Engineer: How does a nanobody grip a helical surface where acidic side chains, which need polar partners, lie beside greasy ones, which need cover from water? The target is a plasmid stabilization system protein from Campylobacter, or possibly one domain of it.

Target sequence: MNIKFSERFHQNLDEILAFIAKDSIEKAVKFRDELYEKISGAAFMPRRFRKNGLTANDNIRDLIFKGYVVIFEISDENIEILGIYKNNLWQKP

Starting nanobody: QVQLQESGGGLVQAGGSLRLSCTTSGFSSSSYVMSWFRQAPGEEREFVGAIASRGGKTYYADSVKGRFTISRDNAKNTFYLQMNSLKTEDTAVYYCAALSVRISEDEGYAYWGQGTQVTVSS

Co-folded model of the target and the binder:
């Protein structure tokens, strides 16, 4: 199962890493490395992850990581990482 | 091979201005978060500011906000730190650093320059 990363995900992560680097560049590197490791695990049995509550698409799933939500879509041969957002940005009333 | 070189440091009087440059080679600058740090003798390295690789959003430490501006020129693979209204407390060695947004096979997912001295006299 192949993992594809959208440009939107890279834009989201870019801003998150710049924000973390304010505290420590070492922490930003660690965050990035752990995040990609967690995402690589999503290729194994990806339907075990929670369905995204903001869409009617059962193929869109949430991966929770350190107060962020990684949104991905399952297709026949791939998962596509659509974005990463701070947890509360997707739960507006 | 990623390399970063700072330049533009020197001696300046309080209230003055100075522009630092960080020239990069061995990578596309559009793929890296670029940051400036500084270190005074006997102190820990302190964050100064950062610029996101895409979109150009900037972040600054409270101590420099409003006085320092980060920018980039992708055609020259160069990042700038414009320092205005300099204070004696700004005296330090200034370092640029690069952090890849993407996973890389290279060792050292963060790269540092050698530093440039800024001295602000009263």
């Amino acid at each position: 199962m192949n993992i594809k990363f959208s440009e939107r995900f890279h834009q989201n992560l870019d801003e998150i890493l710049a924000f973390i680097a304010k505290d420590s560049i070492e922490k930003a590197v660690k965050f990035r490395d752990e995040l990609y490791e967690k995402i690589s695990g999503a290729a194994f049995m990806p339907r075990r992850f929670r369905k995204n509550g903001l869409t009617a698409n059962d193929n869109i799933r949430d991966l929770i990581f350190k107060g962020y939500v990684v949104i991905f879509e399952i297709s026949d041969e791939n998962i596509e990482i659509l974005g990463i957002y701070k947890n509360n940005l997707w739960q507006k009333p | 091979q990623v390399q970063l070189q700072e330049s533009g440091g020197g001696l300046v009087q309080a209230g003055g201005s100075l522009r630092l440059s960080c020239t990069t080679s061995g990578f596309s600058s559009s793929s890296y978060v670029m940051s400036w740090f500084r270190q005074a003798p006997g102190e820990e390295r302190e964050f100064v500011g950062a610029i996101a690789s895409r979109g150009g959003k900037t972040y600054y430490a409270d101590s420099v906000k409003g006085r320092f501006t980060i920018s980039r020129d992708n055609a020259k693979n160069t990042f700038y730190l414009q320092m205005n209204s300099l204070k004696t407390e700004d005296t330090a060695v200034y370092y640029c650093a690069a952090l890849s947004v993407r996973i890389s096979e290279d060792e050292g997912y963060a790269y540092w320059g050698q530093g440039t001295q800024v001295t602000v006299s009263s």

Analyst: It has to match both kinds of chemistry within one footprint. All structures and outcomes here come from computation, not from measurement at the bench. Numbering runs sequentially along each chain and follows no antibody scheme.

Engineer: The starting nanobody is the current lead. What about Y to F at position 59 in CDR2, with I to S at position 103 in CDR3?

Analyst: No real change is predicted. Binder Y59 hydrogen-bonds to the backbone of target E15 and lies against A18, F19 and K22. Phenylalanine, lacking the hydroxyl, simply rests on E15 and A18, while serine keeps isoleucine's contact with target Y36. That hydrogen bond seems dispensable, but neither mutation is kept.

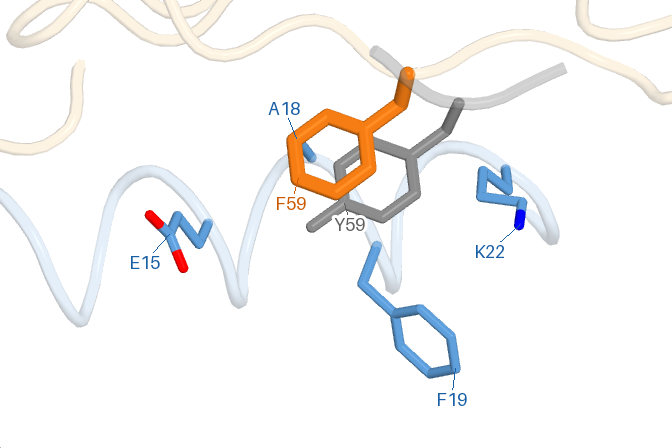
Y to F at position 59, with the old side chain gray, the new one orange, and target E15, A18, F19 and K22 blue. Dashes in these pictures mark polar contacts in a single prediction; the description keeps to bonds found in a majority of the models.

Engineer: And S to R at position 53 in CDR2, with I to V at position 103?

Analyst: That gives a predicted loss. Binder S53 holds target D14 through backbone and side-chain hydrogen bonds. The variant cannot be placed reliably. Arginine may be too long here despite its complementary charge, though the valine could also contribute.

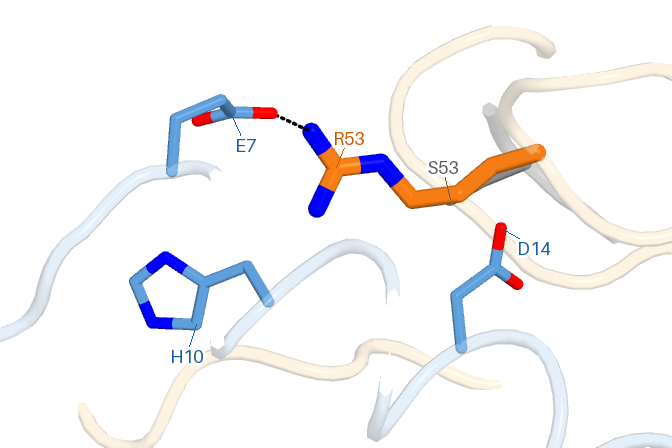
S to R at position 53, with target E7, H10 and D14.

Engineer: What does Y to H at position 59 do?

Analyst: The prediction stays level, so tyrosine remains. Histidine's contacts are uncertain, but its flat ring may offer similar cover around target A18 and F19.

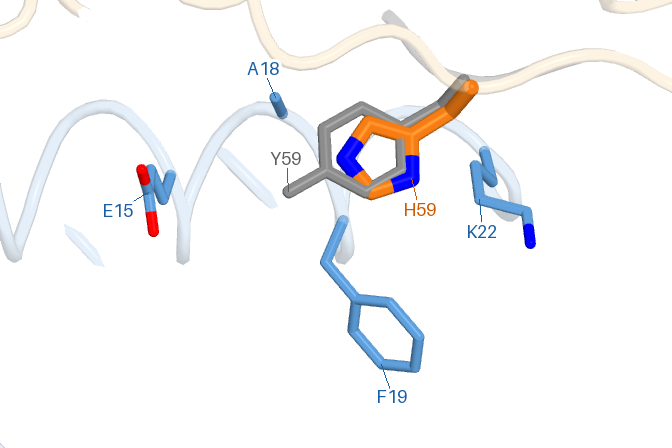
Y to H at position 59, with target E15, A18, F19 and K22.

Engineer: How about A to K at position 52 and S to Y at position 53, both in CDR2?

Analyst: A loss is predicted. Binder A52 only grazes target D14 and E15, next to the bonds made by S53. With no dependable structure, I can only infer that two larger side chains crowd the loop's approach to D14.

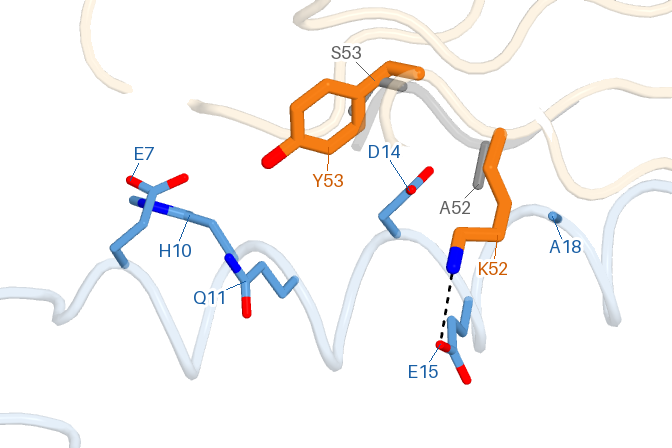
A to K at position 52 and S to Y at position 53, with target residues including D14 and E15.

Engineer: In CDR3, what comes of Y to P at position 109 and A to P at position 110?

Analyst: Neither gain nor loss is predicted, and the pair is dropped. Position 109 gives up faint contacts with target V29, R32 and D33, while position 110 settles more fully against target I25 and V29. These small shifts may cancel.

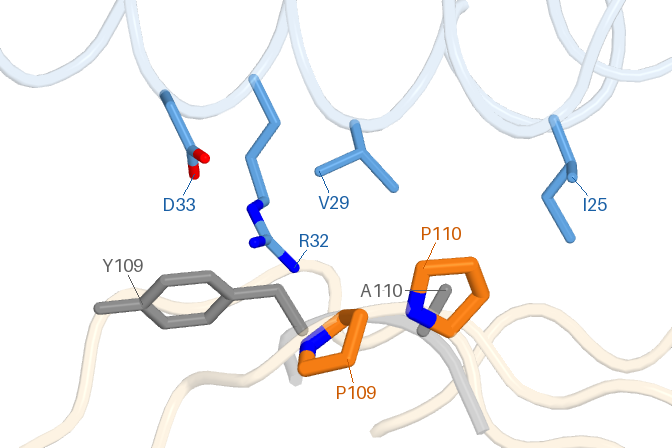
Y to P at position 109 and A to P at position 110, with target I25, V29, R32 and D33.

Engineer: And V to L at position 101, in the same loop?

Analyst: It brings a predicted loss. Binder V101 nestles among target H10, L13 and D14, and its backbone hydrogen-bonds to Y36. Leucine's placement is unresolved. Since it is also hydrophobic, its extra length or different branching is the likelier problem.

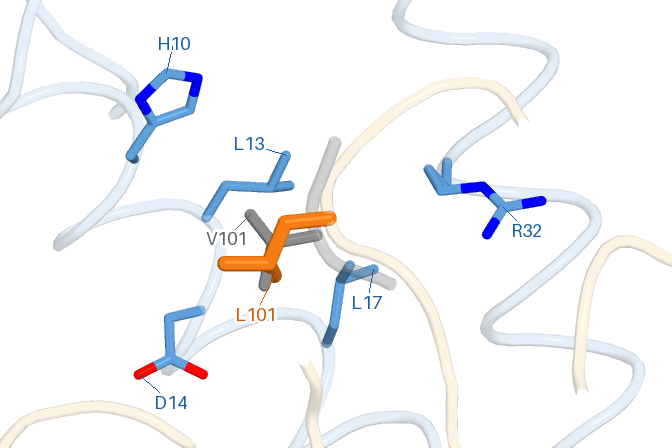
V to L at position 101, with target H10, L13, D14, L17 and R32.

Engineer: What about V to P at position 33 in CDR1?

Analyst: The prediction hardly moves, and valine stays. Contact shifts from target D14 and A18 to L17 and A18, while binder framework residue F37 loses touch with target I25. Proline seems a comparable compact, nonpolar filler.

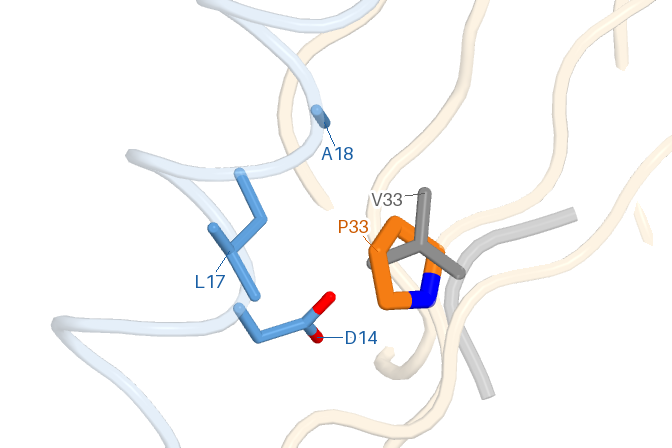
V to P at position 33, with target D14, L17 and A18.

Engineer: How does S to K at position 53 fare?

Analyst: This trial ends in a predicted loss. Serine's bonds to target D14 give way to an uncertain arrangement. Every larger residue tried here accompanies a loss, and lysine does so alone, suggesting that fit matters more than opposite charge.

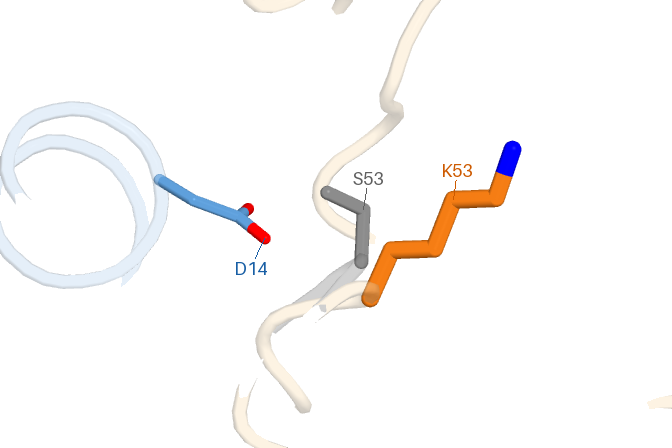
S to K at position 53, with target D14.

Engineer: And L to W at position 99 in CDR3?

Analyst: The result is a predicted loss. Binder L99 sits on a hydrophobic patch formed by target L17, A28 and V29. Tryptophan suits that chemistry, but its fused rings may be too bulky. No trustworthy structure confirms this.

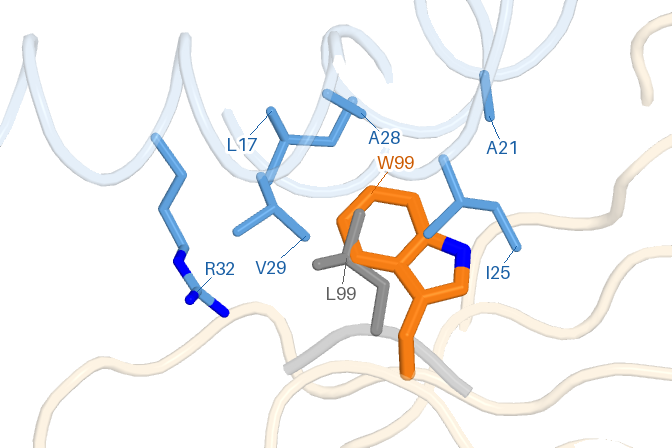
L to W at position 99, with target residues including L17, A28 and V29.

Engineer: What happens with S to E at position 100 and V to R at position 101?

Analyst: Together they produce a predicted loss. Binder S100 bonds to target R32 through its backbone. Glutamate could in principle pair with R32, but arginine would bring bulk and charge to valine's place by target L13. The new contacts are unknown, and the two effects cannot be separated.

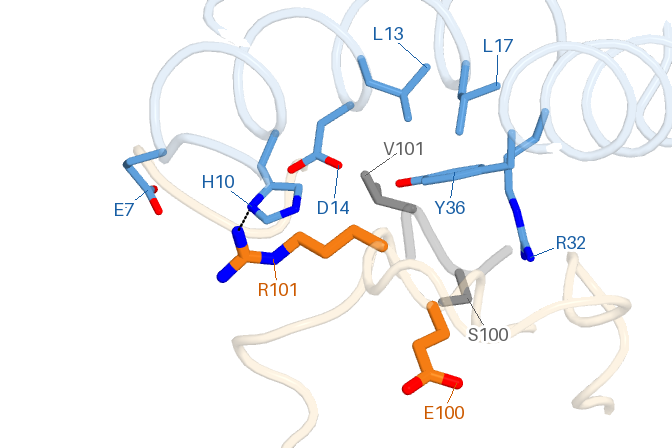
S to E at position 100 and V to R at position 101, with target residues including L13, D14 and R32.

Engineer: What about Y to K at position 59?

Analyst: Lysine gives a predicted loss. Its geometry is unclear, but phenylalanine and histidine are tolerated, so the surface around target A18 seems to prefer a ring to a flexible charged chain. Target K22 might also repel it.

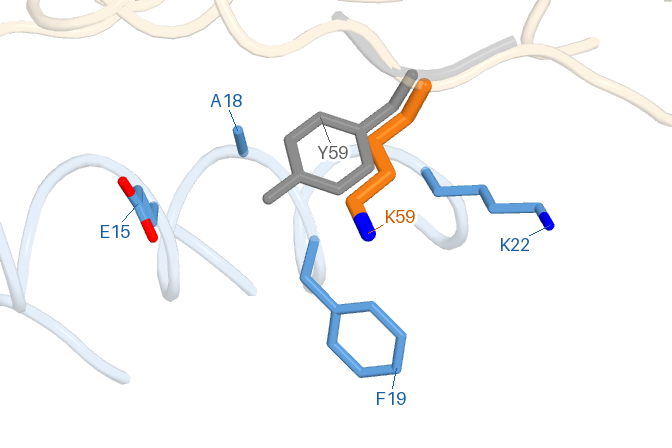
Y to K at position 59, with target E15, A18, F19 and K22.

Engineer: And S to R at position 35 in CDR1, with Y to F at position 109?

Analyst: A loss is predicted for the pair. Binder S35 skims target A21 and I25, and binder Y109 is similarly peripheral. A long charged residue beside that nonpolar patch is a plausible cause, but it is not tested alone and the modelled complex is unreliable.

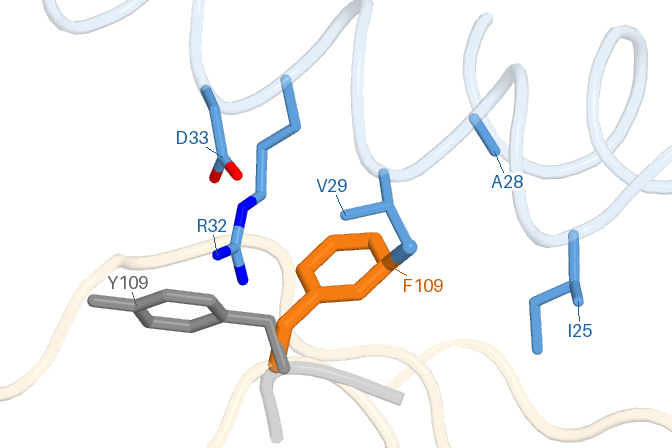
Y to F at position 109, with target I25, A28, V29, R32 and D33.

Engineer: What does S to D at position 31 in CDR1 do?

Analyst: It yields a predicted gain and becomes the current lead. Neither serine nor aspartate touches the target consistently, so the contacts do not explain the improvement.

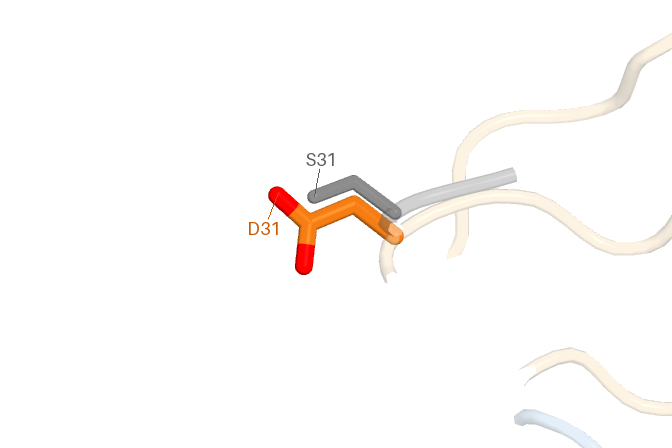
S to D at position 31, with no target residue near enough to draw.

Engineer: With binder D31 carried forward, how about R to T at position 54 in CDR2 and V to W at position 101?

Analyst: The predicted loss is large. Binder R54 forms a salt bridge with target E7, leans on Q11 and bonds through its backbone to D14. Threonine cannot make that bridge, and tryptophan probably overfills valine's space. Either could contribute, and the variant has no credible placement.

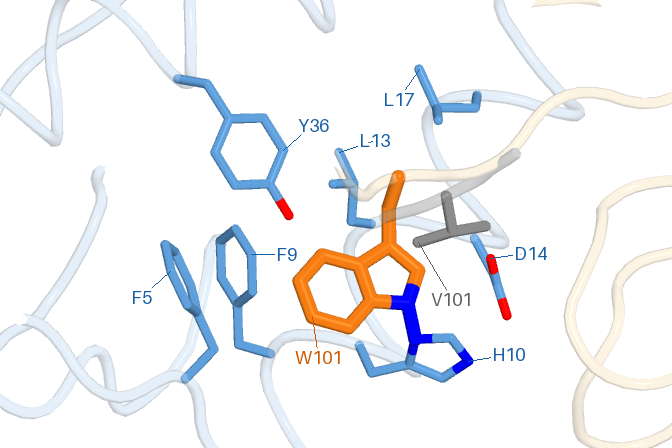
V to W at position 101, with target residues including H10, L13, D14 and Y36.

Engineer: And V to H at position 101?

Analyst: That single mutation causes a large predicted loss. The new contacts are undetermined, but a polar ring presumably fits poorly against target L13. All four replacements tried here are bigger than valine, which points to a tight space.

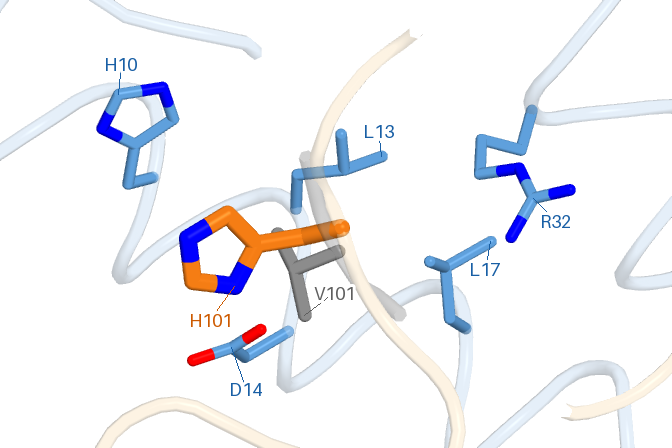
V to H at position 101, with target H10, L13, D14, L17 and R32.

Engineer: What comes of L to F at position 99 with I to P at position 103?

Analyst: A gain is predicted, and both enter the current lead. Binder F99 keeps target L17, A28 and V29 and adds A21 and I25, while proline preserves the contact with target Y36. Binder V101 picks up target L17 as binder V33 loses it, and V101 gives up its backbone bond to Y36. One ring may fill the patch where tryptophan's two are excessive, though proline could also help by stiffening the loop.

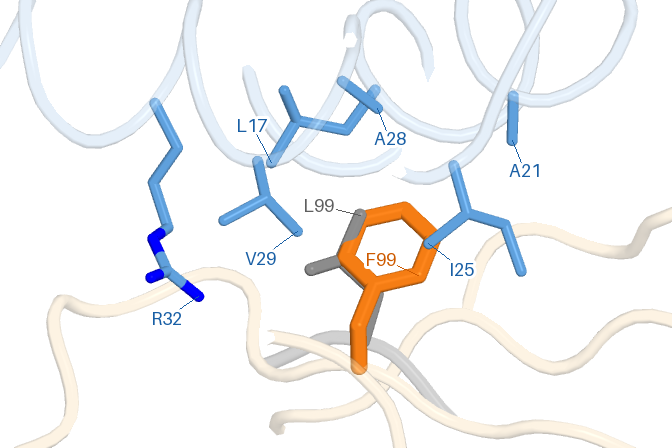
L to F at position 99, with target L17, A21, I25, A28, V29 and R32.

Engineer: How about G to S at position 55 in CDR2, with S to A at position 100?

Analyst: This is a large predicted gain, and the current lead takes both. Where glycine only brushes target D14, binder S55 bonds to it through backbone and side chain, and also bonds to and rests against E15. Binder A100 retains the backbone bond to target R32. Binder R54 gains contact with target D14, and binder P103 with R32, while hydrogen bonds vanish between the binder's S53 side chain and D14, and between binder R102 and target H10. Supplying donors to two carboxylates is a likely benefit, but alanine's share is not isolated.

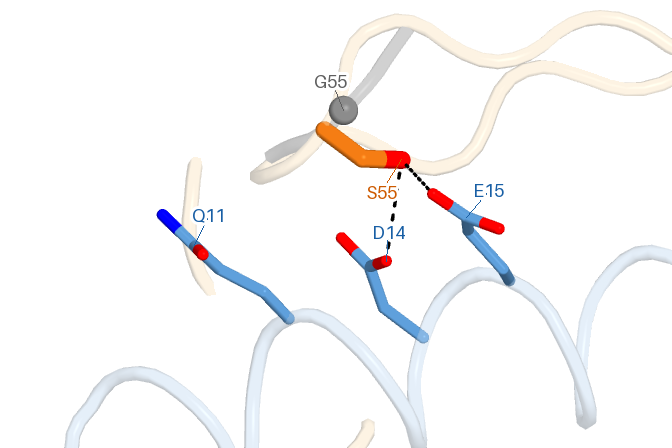
G to S at position 55, with target Q11, D14 and E15.

Engineer: And R to K at position 54, with R to T at position 102 in CDR3?

Analyst: They give a predicted loss and are not kept. Lysine still touches target H10 and Q11 and keeps the backbone bond to D14, but loses the E7 salt bridge and the packing against D14. Position 102 trades target H10 for Y36. Arginine's reach at 54 may matter beyond its charge, though either mutation could be responsible.

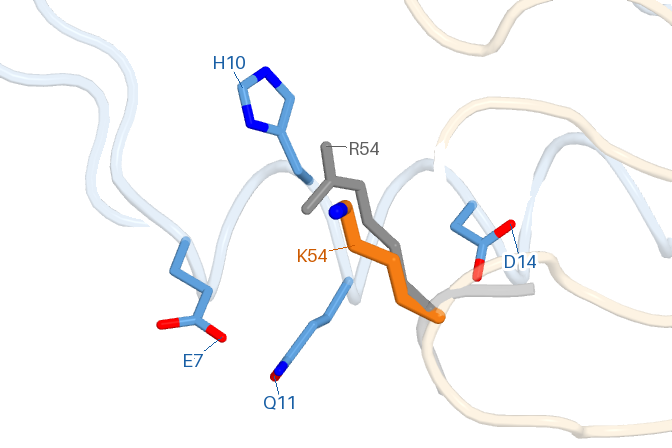
R to K at position 54, with target E7, H10, Q11 and D14.

Engineer: Which design is best overall?

Analyst: The one carrying D31, S55, F99, A100 and P103. It shows a large predicted gain over the start, and its interface is modelled with confidence.

Final nanobody: QVQLQESGGGLVQAGGSLRLSCTTSGFSSSDYVMSWFRQAPGEEREFVGAIASRSGKTYYADSVKGRFTISRDNAKNTFYLQMNSLKTEDTAVYYCAAFAVRPSEDEGYAYWGQGTQVTVSS

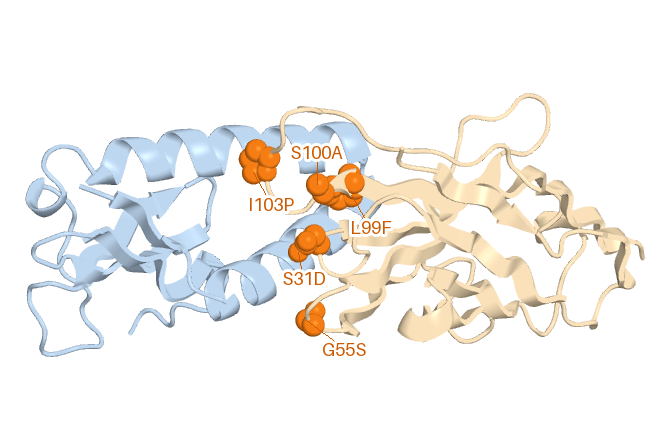
The final complex, with the target pale blue, the binder pale orange and side chains that differ from the start as orange spheres.

Engineer: So what does this target want from a binder?

Analyst: At target D14 and E15, the predictions favor small hydrogen-bonding residues, namely serines at binder positions 53 and 55. Beside them they favor an arginine at 54 that reaches target E7, and a ring at 59.

For the target's hydrophobic stretch from L13 to V29, they favor compact valine at binder position 101 and phenylalanine at 99, accompanied by proline at 103 against target Y36. Alanine suffices at 100, where the backbone does the bonding. Binder framework residues F37, F47 and W112 add aromatic cover around target A21 and I25, and aspartate at binder position 31 is favored for unexplained reasons.

The predictions argue against bulky residues at 53 or 101, tryptophan at 99 and lysine at 59. Near this target's acids, they favor a snug fit and well-placed hydrogen bonds over added positive charge.